Target: endoglucanase-1 from Aspergillus aculeatus

Target sequence: QQAQLCDQYATYTGGVYTINNNLWGKDAGSGSQCTTVNSASSAGTSWSTKWNWSGGENSVKSYANSGLTFNKKLVSQISQIPTTARWSYDNTGIRADVAYDLFTAADINHVTWSGDYELMIWLARYGGVQPIGSQIATATVDGQTWELWYGANGSQKTYSFVAPTPITSFQGDVNDFFKYLTQNHGFPASSQYLITLQFGTEPFTGGPATLSVSNWSASVQ

Starting minibinder: MKKNLTKEEADKALKALSKAQSKYERFIKEPRKPGDEEEYERLRKAFEKAARYLEDNLPGFLQ

The predicted pose of the binder on its target:
């Protein structure tokens, strides 16, 4: 065990990876969450987050995650974003998702906590939780079928690709999701920098539950 | 500018971030209503300002 993160915004950095407890929505309910870092190095990350949340049924309490530090590039200049995510939940009678969260922005110096566009890739959803907006399509990316959801909140546009059943061992190229959006939904890849790439879980309610991430890694090429 | 905050300064800045982030994130998760674009932009700007402050002043602070 390299660290235990229990404070709201506690972090641990190992190599190009930062593990975040990120209990940003904790005041919408009651409970607690701690994230344990097993390893974080150039070879990837292993971590877990244990939580228990009640109240605020439709409010996200946190986004405990592993994030990659990388040289920011225009999406059109990215050749590939290879990634591996292997994970499990010990309690699936919860309301939560397991998802990648990426931001892009026209300004390379944009803060990394929001963006002009958000791309989420939901590897799982439990308890009928829904992404922002509404489903606008069924998409095939790298041979996998996804529900594609879209919502706009002012200037931020969110696309969420949602697996119809949980994917607990994922290998893929996140850039293929951007290519799908560019080809089919007008994503402006030549003017948007990728600024944030994270993988984690958004609990709404339930627990005690532990997400265990045995391996998460990514790179932006 | 890079400098180390005292523990008290860091705790205050993190508390401010928490309030700004919670308001922004709660707002964007709710269904849109006519005329709420101005409130959206105010909340986003406040959240991003708080995040910028911590990124500039707290070593190792990244989302």
């Amino acid at each position: 065990q390299q660290a235990q993160l229990c404070d709201q915004y506690a972090t641990y950095t190992g190599g190009v990876y930062t593990i975040n407890n990120n209990l940003w929505g904790k005041d919408a309910g009651s409970g607690s969450q701690c994230t344990t870092v097993n390893s974080a190095s150039s070879a990837g990350t292993s971590w877990s987050t244990k939580w228990n949340w009640s109240g605020g049924e439709n409010s996200v309490k946190s986004y405990a995650n592993s994030g990659l530090t990388f040289n920011k590039k225009l999406v059109s200049q990215i050749s590939q974003i290879p990634t591996t995510a292997r994970w499990s939940y010990d309690n699936t009678g919860i309301r939560a998702d397991v998802a990648y969260d990426l931001f892009t922005a026209a300004d390379i110096n944009h803060v990394t906590w929001s963006g002009d566009y958000e791309l989420m890739i939901w590897l799982a959803r439990y308890g009928g939780v829904q992404p922002i907006g509404s489903q606008i399509a069924t998409a095939t990316v790298d041979g996998q079928t996804w529900e594609l959801w879209y919502g706009a909140n002012g200037s931020q546009k969110t696309y969420s690709f949602v697996a119809p059943t949980p994917i607990t061992s994922f290998q893929g190229d996140v850039n293929d999701f951007f290519k799908y959006l560019t080809q089919n939904h007008g994503f402006p890849a030549s003017s948007q920098y990728l600024i944030t790439l994270q993988f984690g879980t958004e609990p709404f309610t339930g627990g005690p539950a532990t997400l265990s991430v045995s391996n998460w890694s990514a790179s932006v090429q | 500018m890079k400098k180390n905050l005292t523990k008290e300064e860091a705790d205050k800045a993190l508390k401010a971030l928490s309030k700004a982030q919670s308001k922004y994130e709660r707002f964007i998760k709710e269904p849109r209503k006519p005329g709420d674009e101005e409130e959206y932009e105010r909340l986003r700007k406040a959240f991003e300002k708080a995040a910028r402050y911590l990124e500039d002043n707290l070593p190792g602070f990244l989302q």

All structures and binding effects described here are model predictions, not experimental results.

## Round 1: position 28

The binder was changed from I to L at position 28, in helix 1, where isoleucine lay against target N153 and hydrogen-bonded to it through the backbone. The calculation strongly disfavored the substitution, and the starting design remained the template. The variant could not be placed reliably on the target. As the two residues are isomers, side-chain shape may matter here.

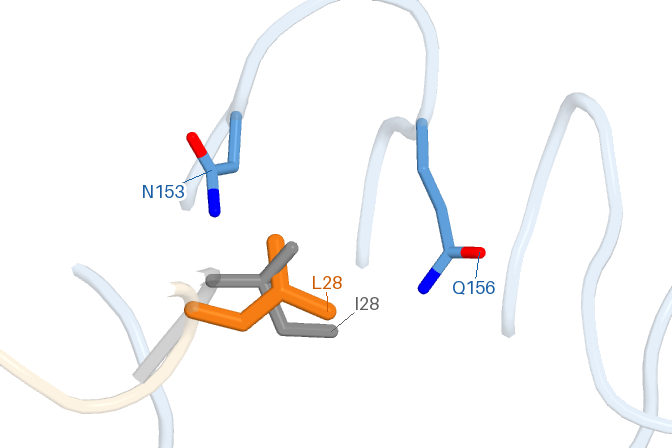
I to L at position 28 near target N153 and Q156, with the old side chain gray, the new one orange and target residues blue. Throughout, dashed lines are the polar contacts of just the one model drawn; some don't hold up in repeat predictions, and the text doesn't count them.

## Round 2: positions 14 and 44

L to T at position 14 (helix 1) was paired with R to L at position 44 (helix 2). The leucine had rested on target Y9, while the arginine grazed target S155. The pair was computed to be highly unfavorable and was dropped. No dependable binding mode emerged, so contacts could not assign the loss to either substitution.

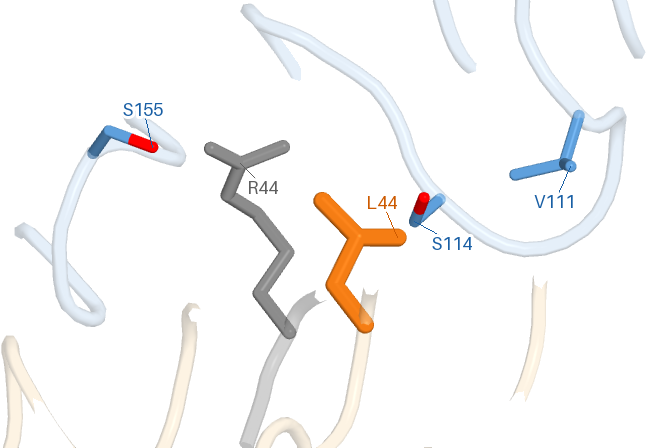
R to L at position 44, with target V111, S114 and S155.

## Round 3: positions 17 and 29

Helix 1 received L to F at position 17 and K to R at position 29. The leucine had contacted target Y9 and W113, and the lysine had formed a salt bridge with target E202. Strongly favored by the calculation, this variant became the template.

Binder F17 met the same aromatic residues, while R29 kept the salt bridge and also reached target W24 and I132. The larger side chains may have covered more surface, though their contributions were not separated.

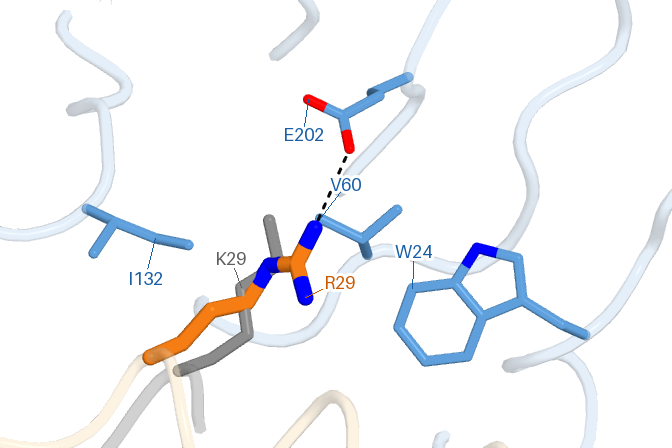
K to R at position 29, with target W24, I132 and E202.

## Round 4: positions 14 and 32

This round combined L to V at position 14, beside target Y9, with R to N at position 32, a loop site that leaned on target N153. The result was computed to be unfavorable, and the template was kept.

Valine hardly reached target Y9, asparagine bonded to the backbone of target A152, and binder E48 lost hydrogen bonds to target H110 and S114. Poorer coverage of Y9 is one possible cause.

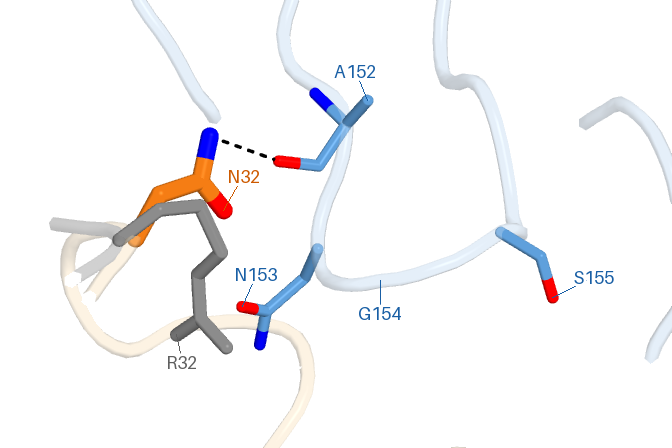
R to N at position 32, with target A152 and N153.

## Round 5: position 44

The only substitution was R to F at position 44, where the template's arginine had no consistent target contact. The calculation favored it, and it was carried forward.

The ring settled against target S114, S155 and Q156, and binder Y24 moved its hydrogen bond from target Q156 to the backbone of target N153. Steadier contact around S155 probably helped.

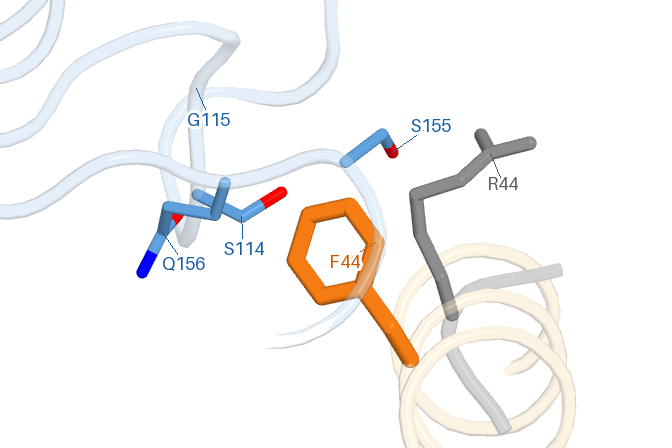
R to F at position 44, with target S114, S155 and Q156.

## Round 6: positions 17 and 44

F to L at position 17 and F to K at position 44 replaced rings that touched target Y9 and W113, and target S114, S155 and Q156, respectively. The computed effect was about neutral, leaving the template in place.

Leucine retained both aromatic partners, and lysine hydrogen-bonded to target S155 and the backbone of target G115. Polar contacts may therefore stand in for ring packing at position 44.

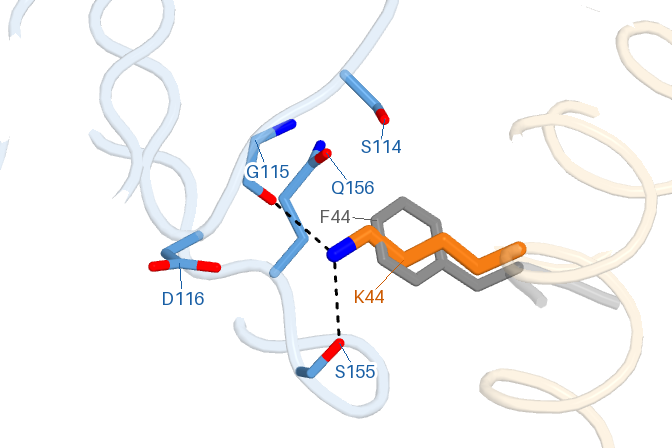
F to K at position 44, with target G115 and S155.

## Round 7: positions 14 and 22

L to K at position 14 came with S to L at position 22, both in helix 1. The original leucine sat on target Y9, and the serine only brushed target W24 and G25. The pair was disfavored by the calculation and set aside.

Lysine still lay on Y9, and the new leucine met target G25, D27 and A28. However, binder E55 lost its hydrogen bonds to target T112, and binder A51 left target W113. These losses, or the charge beside Y9, may have outweighed the added packing.

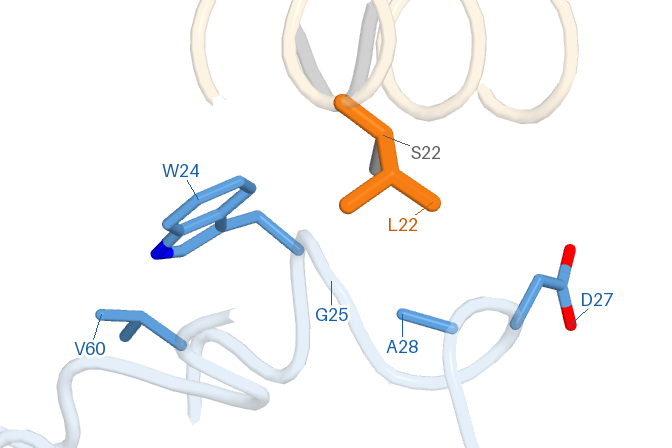
S to L at position 22, with target G25, D27 and A28.

## Round 8: position 55

In helix 2, E to Y at position 55 replaced a glutamate that touched target V111 and hydrogen-bonded to the backbone and side chain of target T112. This was computed to be very unfavorable and was not retained.

Tyrosine gave up those contacts and bonded to target K72 instead. Its bulky ring probably could not reproduce the carboxylate's fit against the T112 loop.

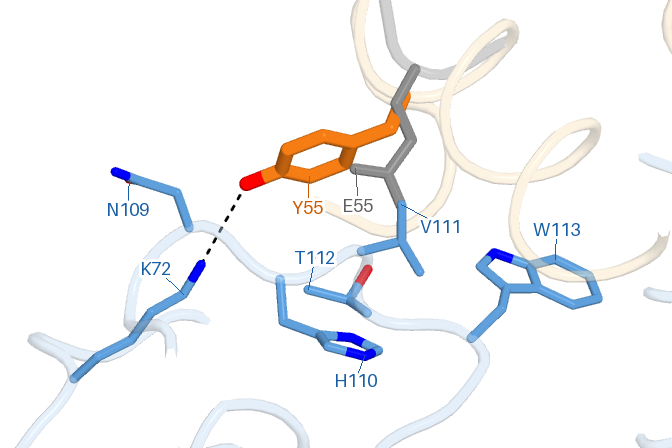
E to Y at position 55, with target K72, V111 and T112.

## Round 9: positions 27 and 40

The substitutions were F to K at position 27 (helix 1) and Y to I at position 40 (helix 2). The phenylalanine had made no lasting target contact, while the tyrosine rested on target N153. The combination was computed to be favorable and became the template.

Lysine likewise stayed clear of the target, and isoleucine still touched N153, so the contacts did not explain the gain.

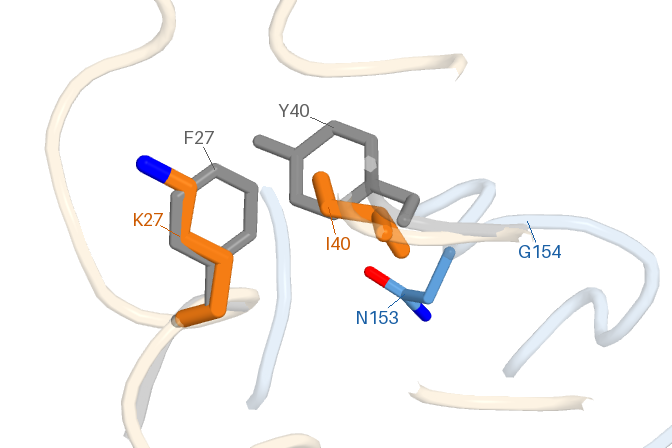
Y to I at position 40 and F to K at position 27, with target N153 and G154.

## Round 10: positions 29 and 44

R to M at position 29 accompanied F to L at position 44. In this template, the arginine bonded to the backbone of target Q130 and lay on target I132 and F204, while the phenylalanine covered target S114, S155 and Q156. The calculation showed no clear preference, so the template stood.

Methionine kept only I132 and leucine only S155. New contacts, from binder K45 to target S155 and binder E48 to target V111, may have compensated.

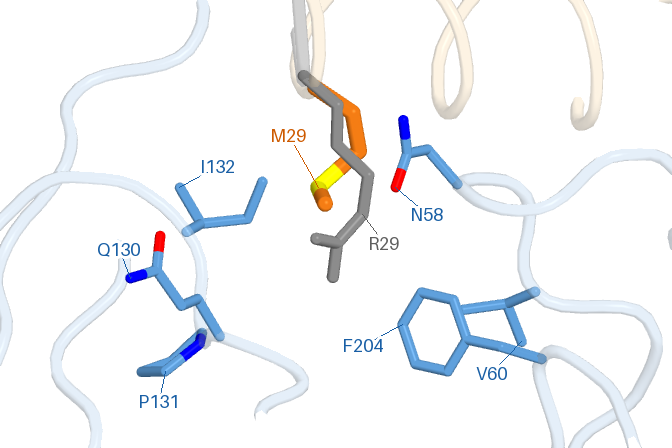
R to M at position 29, with target Q130, I132 and F204.

## Round 11: positions 14 and 40

L to Y at position 14 and I to N at position 40 altered residues resting on target Y9 and N153, respectively. Neither favored nor disfavored by the calculation, the pair was not adopted.

Both contacts survived, and asparagine added a hydrogen bond to N153. Preserved packing plausibly explained the tolerance.

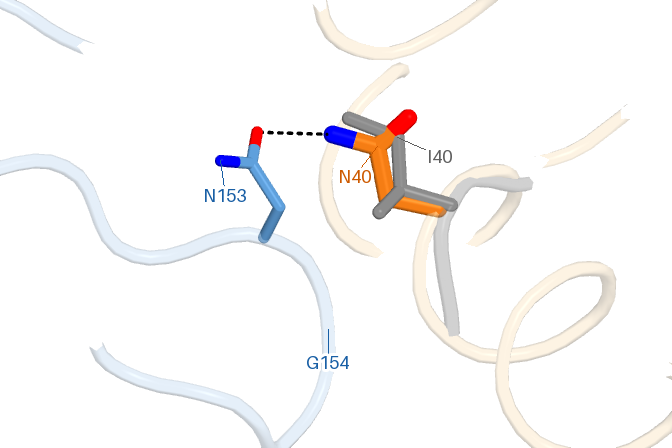
I to N at position 40, with target N153 and G154.

## Round 12: position 62

Near the binder's C terminus, L to F at position 62 changed a loop residue that skimmed target T112 and W113. It was computed to be roughly neutral, and the template was unchanged.

The ring settled on W113, but binder A51 lost that same partner and binder E55 lost a hydrogen bond to T112, suggesting an even trade.

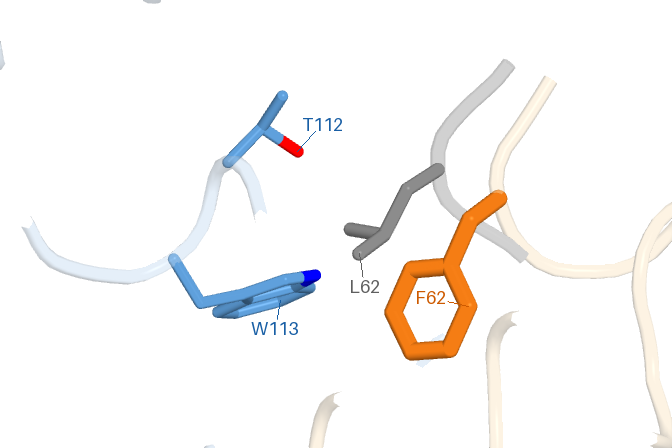
L to F at position 62, with target T112 and W113.

## Round 13: positions 17 and 29

F to L at position 17, against target Y9 and W113, was combined with R to Y at position 29, against target Q130, I132 and F204. The calculation found little difference, and neither substitution was kept.

Leucine held both partners, while tyrosine preserved the Q130 backbone bond and I132 packing. Contact with F204 appeared dispensable.

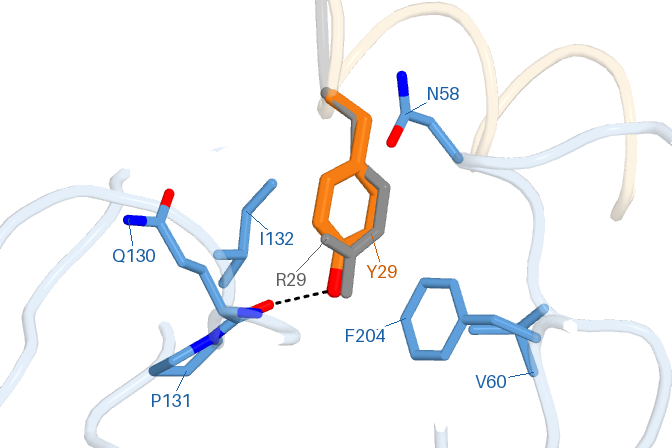
R to Y at position 29, with target Q130, I132 and F204.

## Round 14: positions 17 and 62

F to L at position 17 was paired with L to G at position 62. The phenylalanine had lain on target Y9 and W113, and the leucine had lightly touched target T112 and W113. The computed outcome was essentially unchanged, so the template was retained.

Both new residues kept those contacts, suggesting that the side chain at position 62 contributed little.

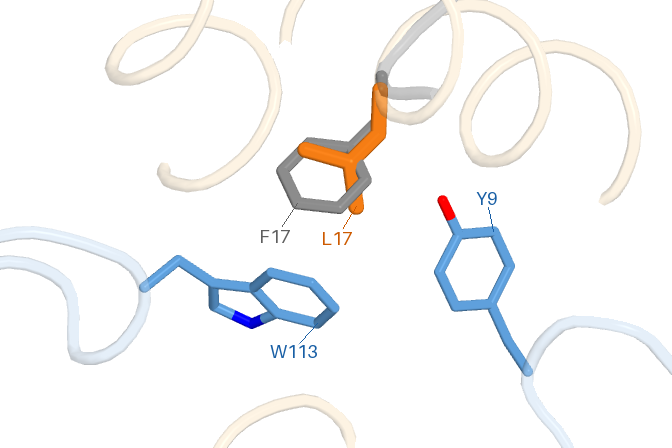
F to L at position 17, with target Y9 and W113.

## Design and interface preferences

The best design came from round 9 and was strongly favored by the calculation over the start. It carried L to F at position 17, F to K at position 27, K to R at position 29, Y to I at position 40 and R to F at position 44.

Final sequence: MKKNLTKEEADKALKAFSKAQSKYERKIREPRKPGDEEEIERLFKAFEKAARYLEDNLPGFLQ

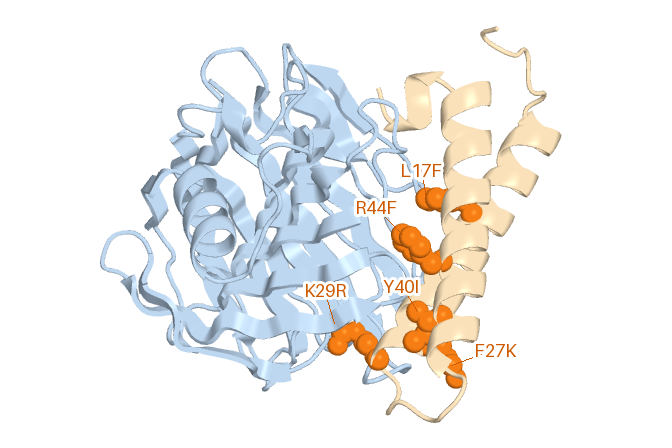
The final complex, with the target pale blue, the binder pale orange and side chains differing from the start as orange spheres.

On binder helix 1, the predictions favored hydrophobic cover for target Y9 and W113: leucine or tyrosine at position 14, and phenylalanine or leucine at 17. They preferred isoleucine at 28, beside target N153, and accepted arginine, methionine or tyrosine at 29, against target I132.

On helix 2, they favored glutamate at 55 for bonding to target T112 and a residue at 44 that engaged target S155. Phenylalanine did this, with lysine and leucine comparable in some paired substitutions. Isoleucine or asparagine suited position 40.

The clearest substitutions to avoid, according to the calculation, were leucine at 28 and tyrosine at 55. Threonine, valine and lysine at 14 appeared only in disfavored variants, although always alongside another change.